# Designing a nanobody against a Mesorhizobium MurR/RpiR regulator

The target was a MurR/RpiR family transcriptional regulator from Mesorhizobium.

Target sequence: MKSLGLKDKPKSLHEIKTAIAKREVRLSPALEKVARQALERPEIVAFESAAEIANRCSVSTTALTRLARCFGFSTFREMKKVFQDNLRSGSARFATQAPKIVRSVQPG

Starting nanobody, numbered sequentially: QVQLVESGGGLVQAGGTLKLSCAASGSISGIETMAWYRQAPGKQRELVASILSSGITRYADSVKGRFTISKDNAENTLYLRMNSLKPEDTAVYYCKAIKPIGDDEADYWGQGTQVTVSS

Backbone model:
């Protein structure tokens, strides 16, 4: 874990990729593989539960928590929010464009 | 605990429309993701559509452009509007919710509603 104060956990998938590439975090080869699988298919991380993600990656949910802590997150759920936010910046929220419709309910 | 109850299934001719509902009750505060899955006879359960609390949606390729997922937060009800139905859409449709519990997440499932599309 990095010292603080001033260093923030990653705010984007790009920052996560950069931290790995610049060796700003130490990942075992197994955790690096899990991180790269997650970055390859970020929508699965954004939409599925930790148990489902762990099963897809053939790891335990504890391994997902350890991965998150390597980046300075307290929990895997915190890391998951970065993946969810990535979808907001460039993806399927525009799915409401094509089937945009008469519904009056705003998502929360 | 979260309870999910689906409704709105039935028999419809190909090309038709159905709207499924899933009423969520119980400890529903904090649900982050809701989804529709389906399972046809002899096949594995598959994702149809999902929606995050932020409103971002995802659809299976087989239903894009025909199905719309939405949520009424005031009524805690998830919907699936299904247009241009095809016989291959015949399945039991299940509602799913994902809720954080401490540092973990819990999956909740409804009991399903049958959709049958005749040719």
């Amino acid at each position: 874990m990095k010292s603080l104060g001033l260093k923030d956990k990653p705010k984007s998938l790009h920052e996560i990729k950069t931290a790995i590439a610049k060796r700003e975090v130490r990942l075992s080869p197994a955790l690096e593989k899990v991180a790269r699988q997650a970055l390859e298919r970020p929508e699965i991380v954004a939409f599925e539960s930790a148990a489902e993600i762990a099963n897809r990656c053939s790891v335990s949910t504890t391994a997902l928590t350890r991965l998150a802590r390597c980046f300075g997150f307290s929990t895997f759920r915190e890391m998951k929010k970065v993946f969810q936010d990535n979808l907001r910046s460039g993806s399927a929220r525009f799915a409401t464009q094509a089937p945009k419709i008469v519904r009056s309910v705003q998502p929360g | 605990q979260v309870q999910l109850v689906e409704s709105g299934g039935g028999l419809v001719q190909a090309g038709g429309t159905l709207k499924l509902s899933c009423a969520a009750s119980g400890s529903i505060s904090g649900i982050e993701t809701m989804a529709w899955y389906r399972q046809a006879p002899g096949k594995q359960r598959e994702l149809v559509a999902s929606i995050l609390s932020s409103g971002i949606t995802r659809y299976a390729d087989s239903v894009k452009g025909r199905f719309t997922i939405s949520k009424d937060n005031a009524e805690n009800t998830l919907y699936l509007r299904m247009n241009s139905l095809k016989p291959e859409d015949t399945a039991v449709y299940y509602c799913k919710a994902i809720k954080p519990i401490g540092d973990d997440e819990a999956d909740y499932w409804g009991q399903g509603t049958q959709v049958t599309v005749s040719s």

All structures were modelled, and effects on binding were computed from them rather than measured.

## 1. G55I+Y59G

The bottom line on G55I+Y59G was improved predicted binding, making it the incumbent. Neither CDR2 position had a steady target contact before or after. The binder shifted and its Ser53 gained a hydrogen bond to target Arg88, suggesting an indirect benefit that could not be assigned to either change.

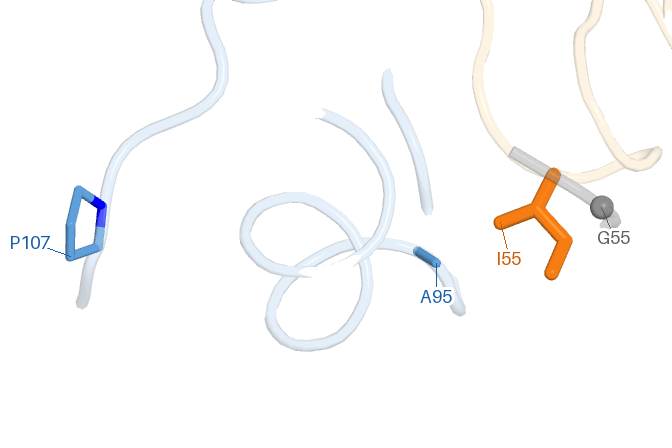
G55I with target Ala95 and Pro107 (old side chain gray, new orange, target blue). Each close-up shows one of several predicted models, with close polar atoms joined by dashes; the text follows the consensus of the predictions, so the two can differ.

## 2. R58K+G59F

The R58K+G59F variant looked about equal to the incumbent in predicted binding and was set aside. Binder Lys58 kept arginine's contact with target Phe47 and added Glu43. It lost both a salt bridge to target Glu48 and an unfavorable approach to Arg41, which may have offset each other. Binder Phe59 found no steady partner.

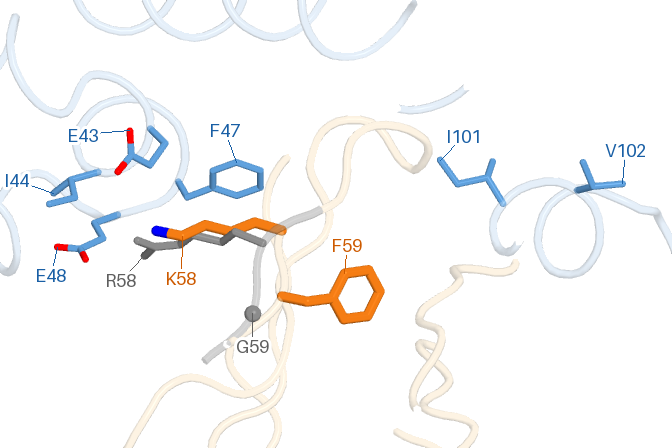
R58K+G59F with target Glu43, Phe47 and Glu48.

## 3. L52Y+K96R

When L52Y+K96R was introduced into the incumbent, predicted binding was greatly weakened. Binder Leu52 had rested against target Phe47 and Gln84, and binder Lys96 had formed a salt bridge with target Glu52. The variant could not be placed reliably, so crowding by either larger side chain remained a guess.

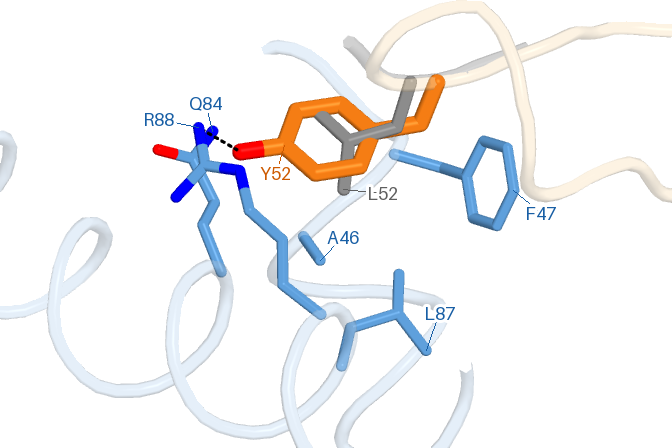
L52Y with target Phe47, Gln84 and Arg88.

## 4. R58N+G59Y

On introducing R58N+G59Y, we saw looser predicted binding than the incumbent's. Binder Asn58 still touched target Phe47 but lacked the Glu48 salt bridge, while binder Tyr59 made no lasting contact. Unlike lysine, the shorter asparagine gained no contact with target Glu43, perhaps leaving the loss uncompensated.

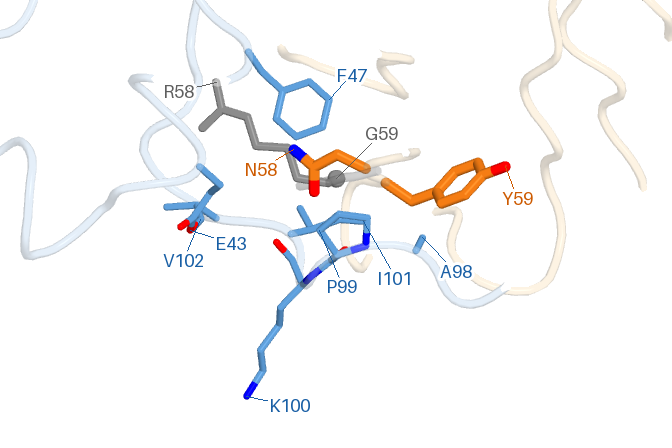
R58N+G59Y with target Glu43 and Phe47.

## 5. D107Y

Assessed for target binding, D107Y was predicted to bind far less strongly than the incumbent. In CDR3, Tyr107 lay against target Ser49, to which aspartate had hydrogen-bonded. The bulky ring may have forced the accompanying shift: binder Gly102 lost its backbone hydrogen bond to target Arg77, and binder Glu105 its packing against target Lys80, although binder Glu32 gained bonds to target Arg77 and Gln84.

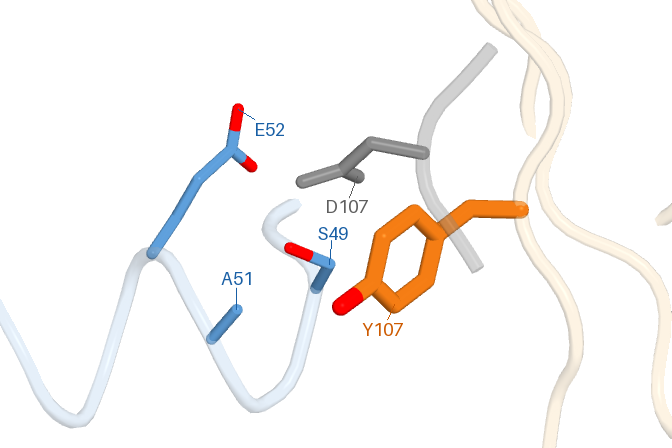
D107Y with target Ser49 and Glu52.

## 6. P100I+D107V

For P100I+D107V, the bottom line was improved predicted binding and a new incumbent. Binder Ile100 lay against target Arg77, as proline had. Binder Val107 only grazed target Ser49 but removed a negative charge near target Glu52. Binder Glu32 gained a salt bridge to target Arg77 and a hydrogen bond to Gln84. Together these plausibly outweighed the lost hydrogen bonds, including one from binder Tyr37 to target Glu52.

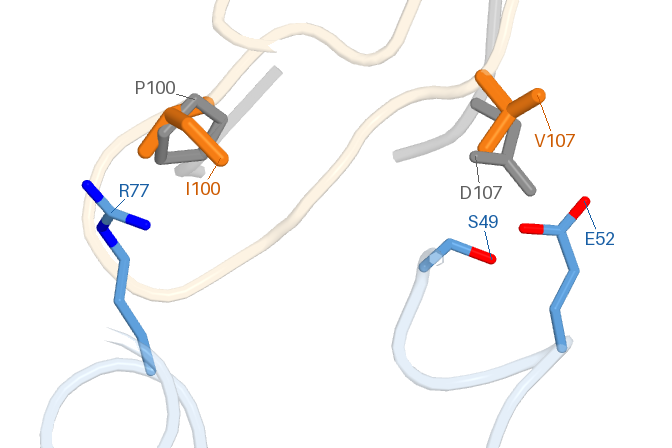
P100I+D107V with target Ser49, Glu52 and Arg77.

## 7. R58L

In the predictions, R58L looked like neither a better nor a worse binder than the incumbent, which stayed. Binder Leu58 kept contact with target Glu43 and Phe47 and reached Ile101. Removing the charge near target Arg41 may have helped offset the lost Glu48 salt bridge.

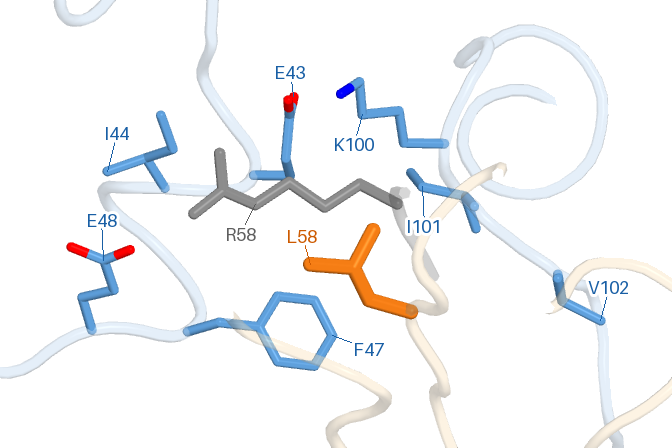
R58L with target Glu43, Phe47, Glu48 and Ile101.

## 8. I98R

When I98R was introduced into the incumbent, predicted binding weakened. Binder Arg98 retained contact with target Glu48 and Ser49 and added a hydrogen bond to the Phe47 backbone. However, it brought positive charge near target Lys80, and binder Glu32 lost its salt bridge to target Arg77, probably costing more than was gained.

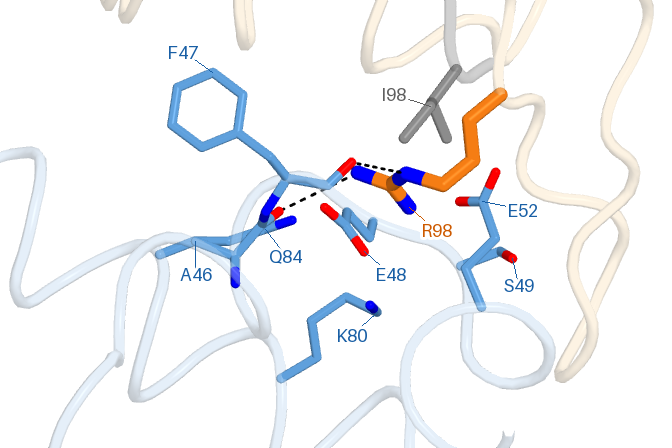
I98R with target Phe47, Glu48, Ser49 and Lys80.

## 9. I55V

With I55V, we saw essentially steady predicted binding, and the incumbent remained. Neither side chain at binder position 55 touched the target consistently, which may explain why trimming one carbon mattered little.

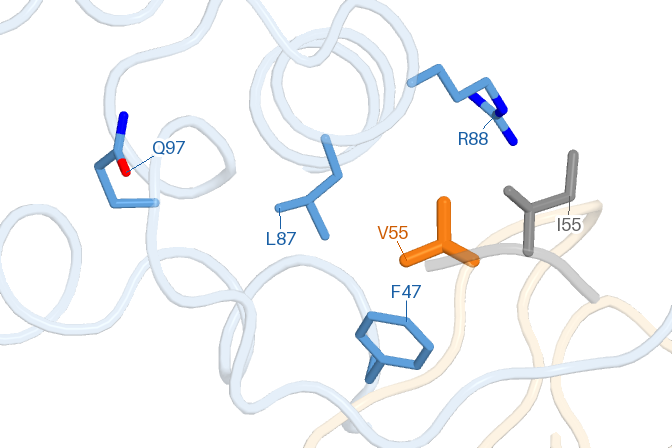
I55V with target Phe47, Leu87 and Arg88.

## 10. I100E+D103L

The I100E+D103L variant was computed to bind less strongly than the incumbent. Binder Glu100 added a salt bridge to target Arg77, while binder Leu103 touched target Thr75 as aspartate had. Binder Glu32 left target Arg77 and Gln84 for Arg88, suggesting that the two glutamates competed for one arginine.

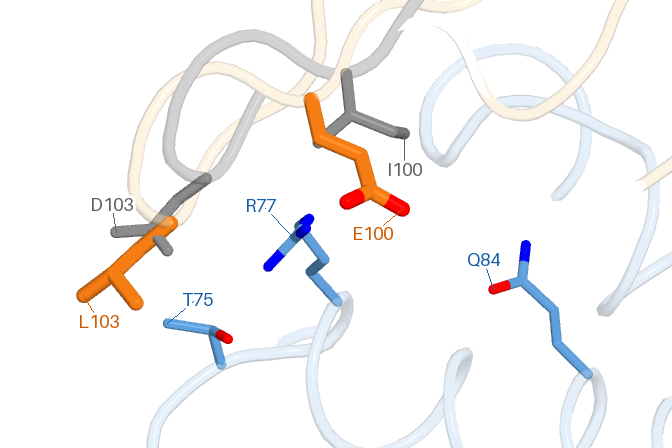
I100E+D103L with target Thr75, Arg77 and Gln84.

## 11. E32H

The verdict on E32H was far poorer predicted binding than the incumbent's. In CDR1, Glu32 had bonded to target Arg77 and Gln84, whereas histidine merely brushed Gln84. Binder Asp103 also lost contact with target Thr75. This single change suggested that the carboxylate was an important anchor.

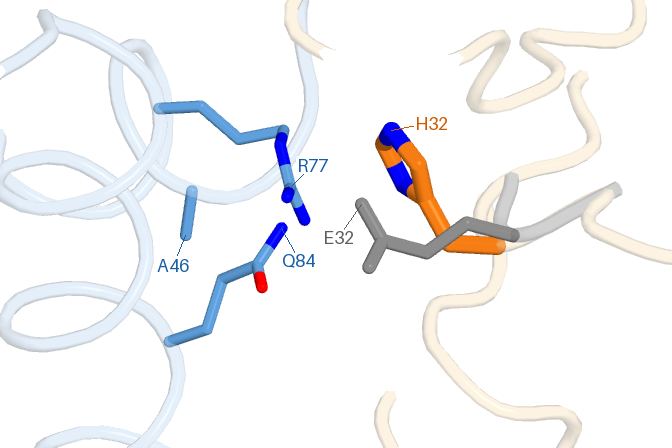
E32H with target Arg77 and Gln84.

## 12. I51W

As modelled, I51W looked like a worse binder than the incumbent. Binder Ile51 had only skimmed target Phe47, and tryptophan added just a glancing contact with target Val102. The binder shifted, but these contacts did not explain the decline.

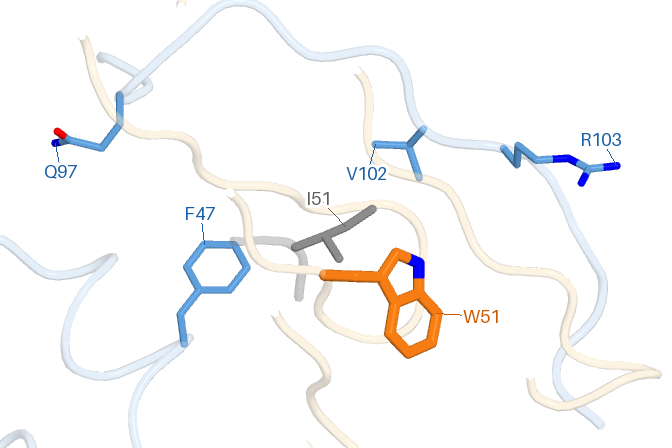
I51W with target Phe47 and Val102.

## 13. L52F+G102S

When L52F+G102S entered the incumbent, predicted binding fell sharply. Binder Phe52 kept target Phe47 and Gln84 and reached Arg88, which lost its hydrogen bond with binder Ser53, possibly through crowding by the ring. Binder Ser102 lost glycine's faint contact with target Arg77.

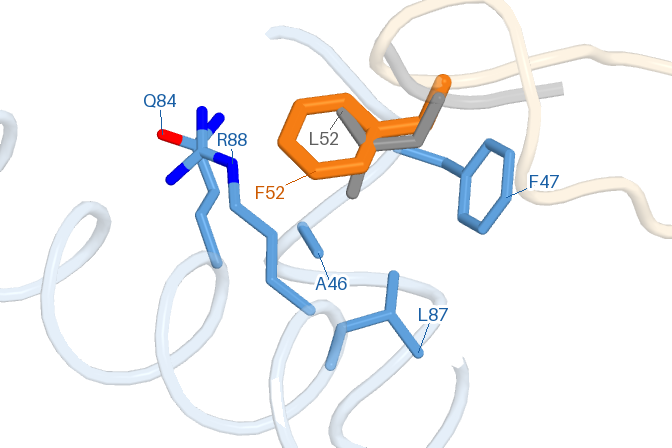
L52F with target Phe47, Gln84 and Arg88.

## 14. I55G+V107D

On restoring two starting residues with I55G+V107D, we saw looser predicted binding than the incumbent's. Binder Asp107 regained its hydrogen bond to target Ser49 but again sat near the like-charged Glu52. Binder Gly55 grazed target Arg103 and Ser104, while binder Ser53 and Ile56 lost target Arg88 and Phe47, respectively. Either reversion could have been responsible.

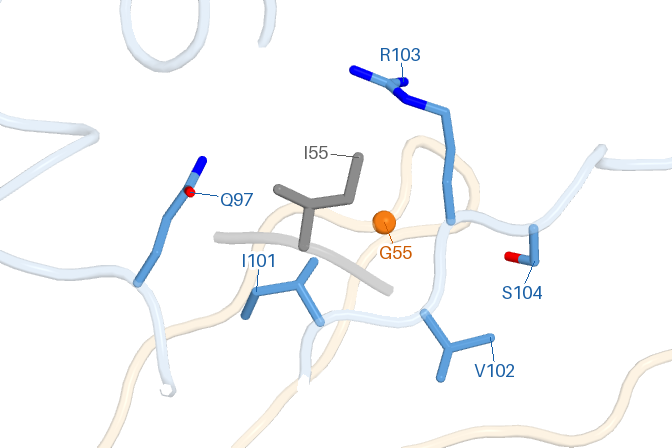
I55G with target Arg103 and Ser104.

## 15. R58M+G102W

Assessed against the incumbent, R58M+G102W was expected to bind less strongly. Binder Met58 kept target Glu43 and Phe47 without the Glu48 salt bridge, and binder Trp102 lost glycine's light touch on target Arg77. Since leucine had shed the same bridge harmlessly, replacing the flexible glycine seemed the likelier cause.

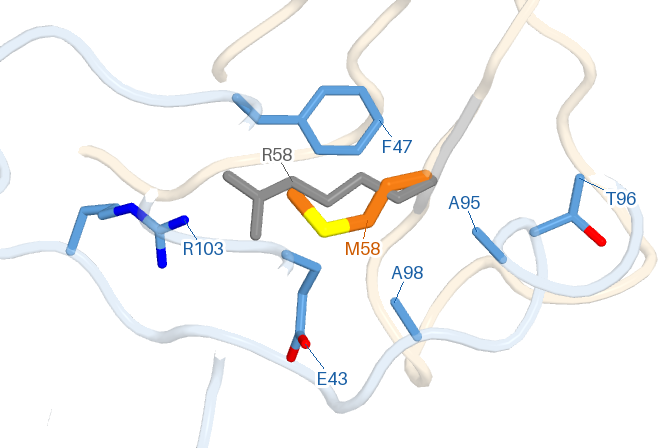
R58M with target Glu43 and Phe47, the old binder overlaid on the new pose.

## 16. E105D

The bottom line on E105D was improved predicted binding, and it became the incumbent. Like glutamate, binder Asp105 touched target Ser49, hydrogen-bonded to the Ala50 backbone and formed a salt bridge with Lys80. The unchanged contacts left the gain unexplained, though a shorter side chain may hold them with less loss of flexibility.

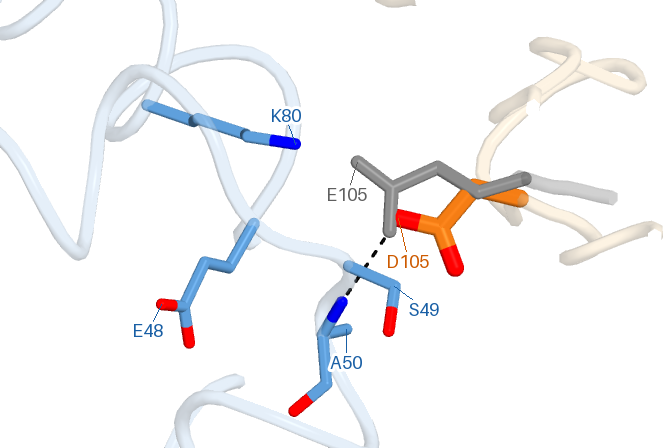
E105D with target Ser49, Ala50 and Lys80.

## 17. L52I+R58M

The L52I+R58M variant looked far worse than the incumbent in predicted binding. Binder Ile52 kept leucine's target partners Ala46, Phe47 and Gln84, while binder Met58 traded the salt bridge with target Glu48 for contact with Glu43. Binder Ser53 and Ile56 lost target Arg88 and Phe47, respectively, hinting that branching near the backbone at position 52 displaced CDR2.

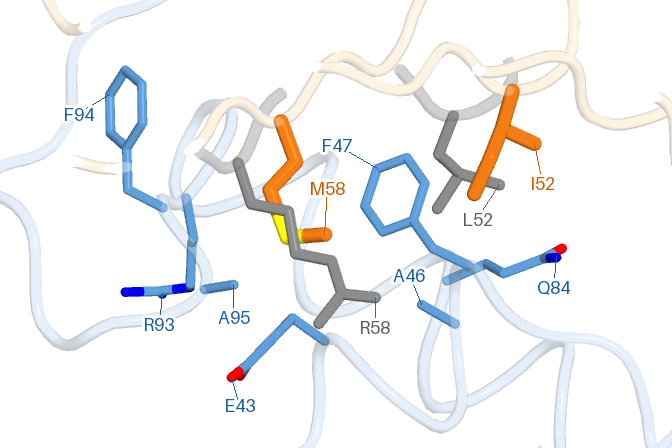
L52I+R58M with target Glu43, Ala46, Phe47 and Gln84.

## 18. R58L

When R58L was introduced into the updated incumbent, predicted binding was essentially unchanged, and arginine was retained. Binder Leu58 stayed against target Phe47 and exchanged the Glu48 salt bridge for contact with Glu43, again suggesting that packing could substitute for charge.

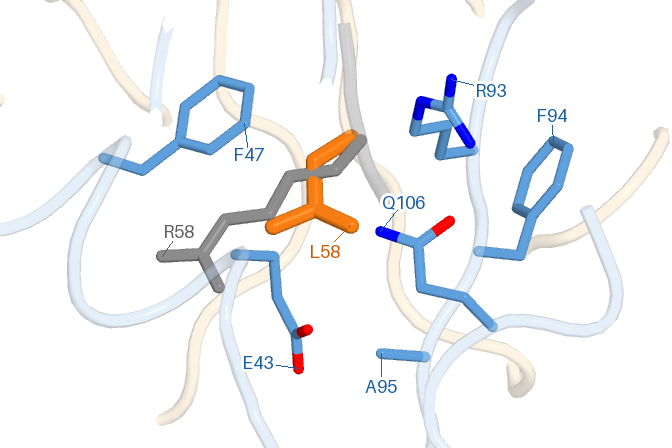
R58L with target Glu43 and Phe47, the old binder overlaid on the new pose.

## The final design and the target's preferences

Variant 16 was the best overall, carrying G55I+Y59G+P100I+E105D+D107V. It was predicted to bind far better than the start, with a confidently modelled interface.

Final sequence: QVQLVESGGGLVQAGGTLKLSCAASGSISGIETMAWYRQAPGKQRELVASILSSIITRGADSVKGRFTISKDNAENTLYLRMNSLKPEDTAVYYCKAIKIIGDDDAVYWGQGTQVTVSS

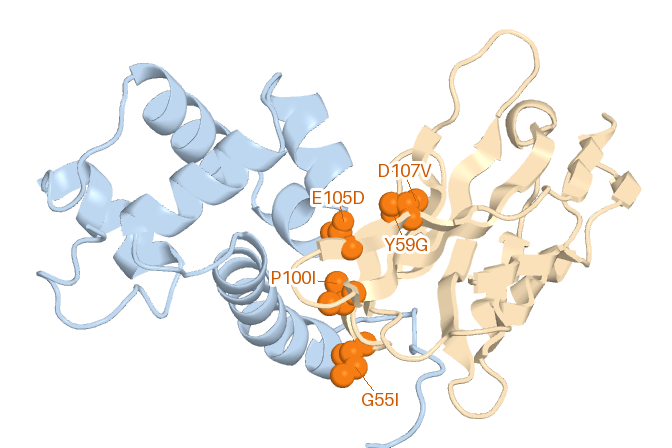
The final complex, with target pale blue, binder pale orange and changed side chains as orange spheres.

The predictions favored a snug, largely aliphatic surface around target Phe47, formed by binder Thr33, Ser50, Leu52, Ile56 and Arg58, with Ser53 hydrogen-bonded to target Arg88. Binder position 58 accepted leucine as readily as arginine. Leu52 seemed best left alone: every replacement fared far worse, although each came with a second change.

They also favored matched charges: binder Glu32 with target Arg77, binder Lys96 with target Glu52, and binder Asp105, in preference to glutamate, with target Lys80. Uncharged, aliphatic residues suited binder positions 98, 100 and 107. The predictions argued against positive charge near target Lys80, a second acid competing for target Arg77, and bulky aromatics at binder positions 51, 107 and possibly 102.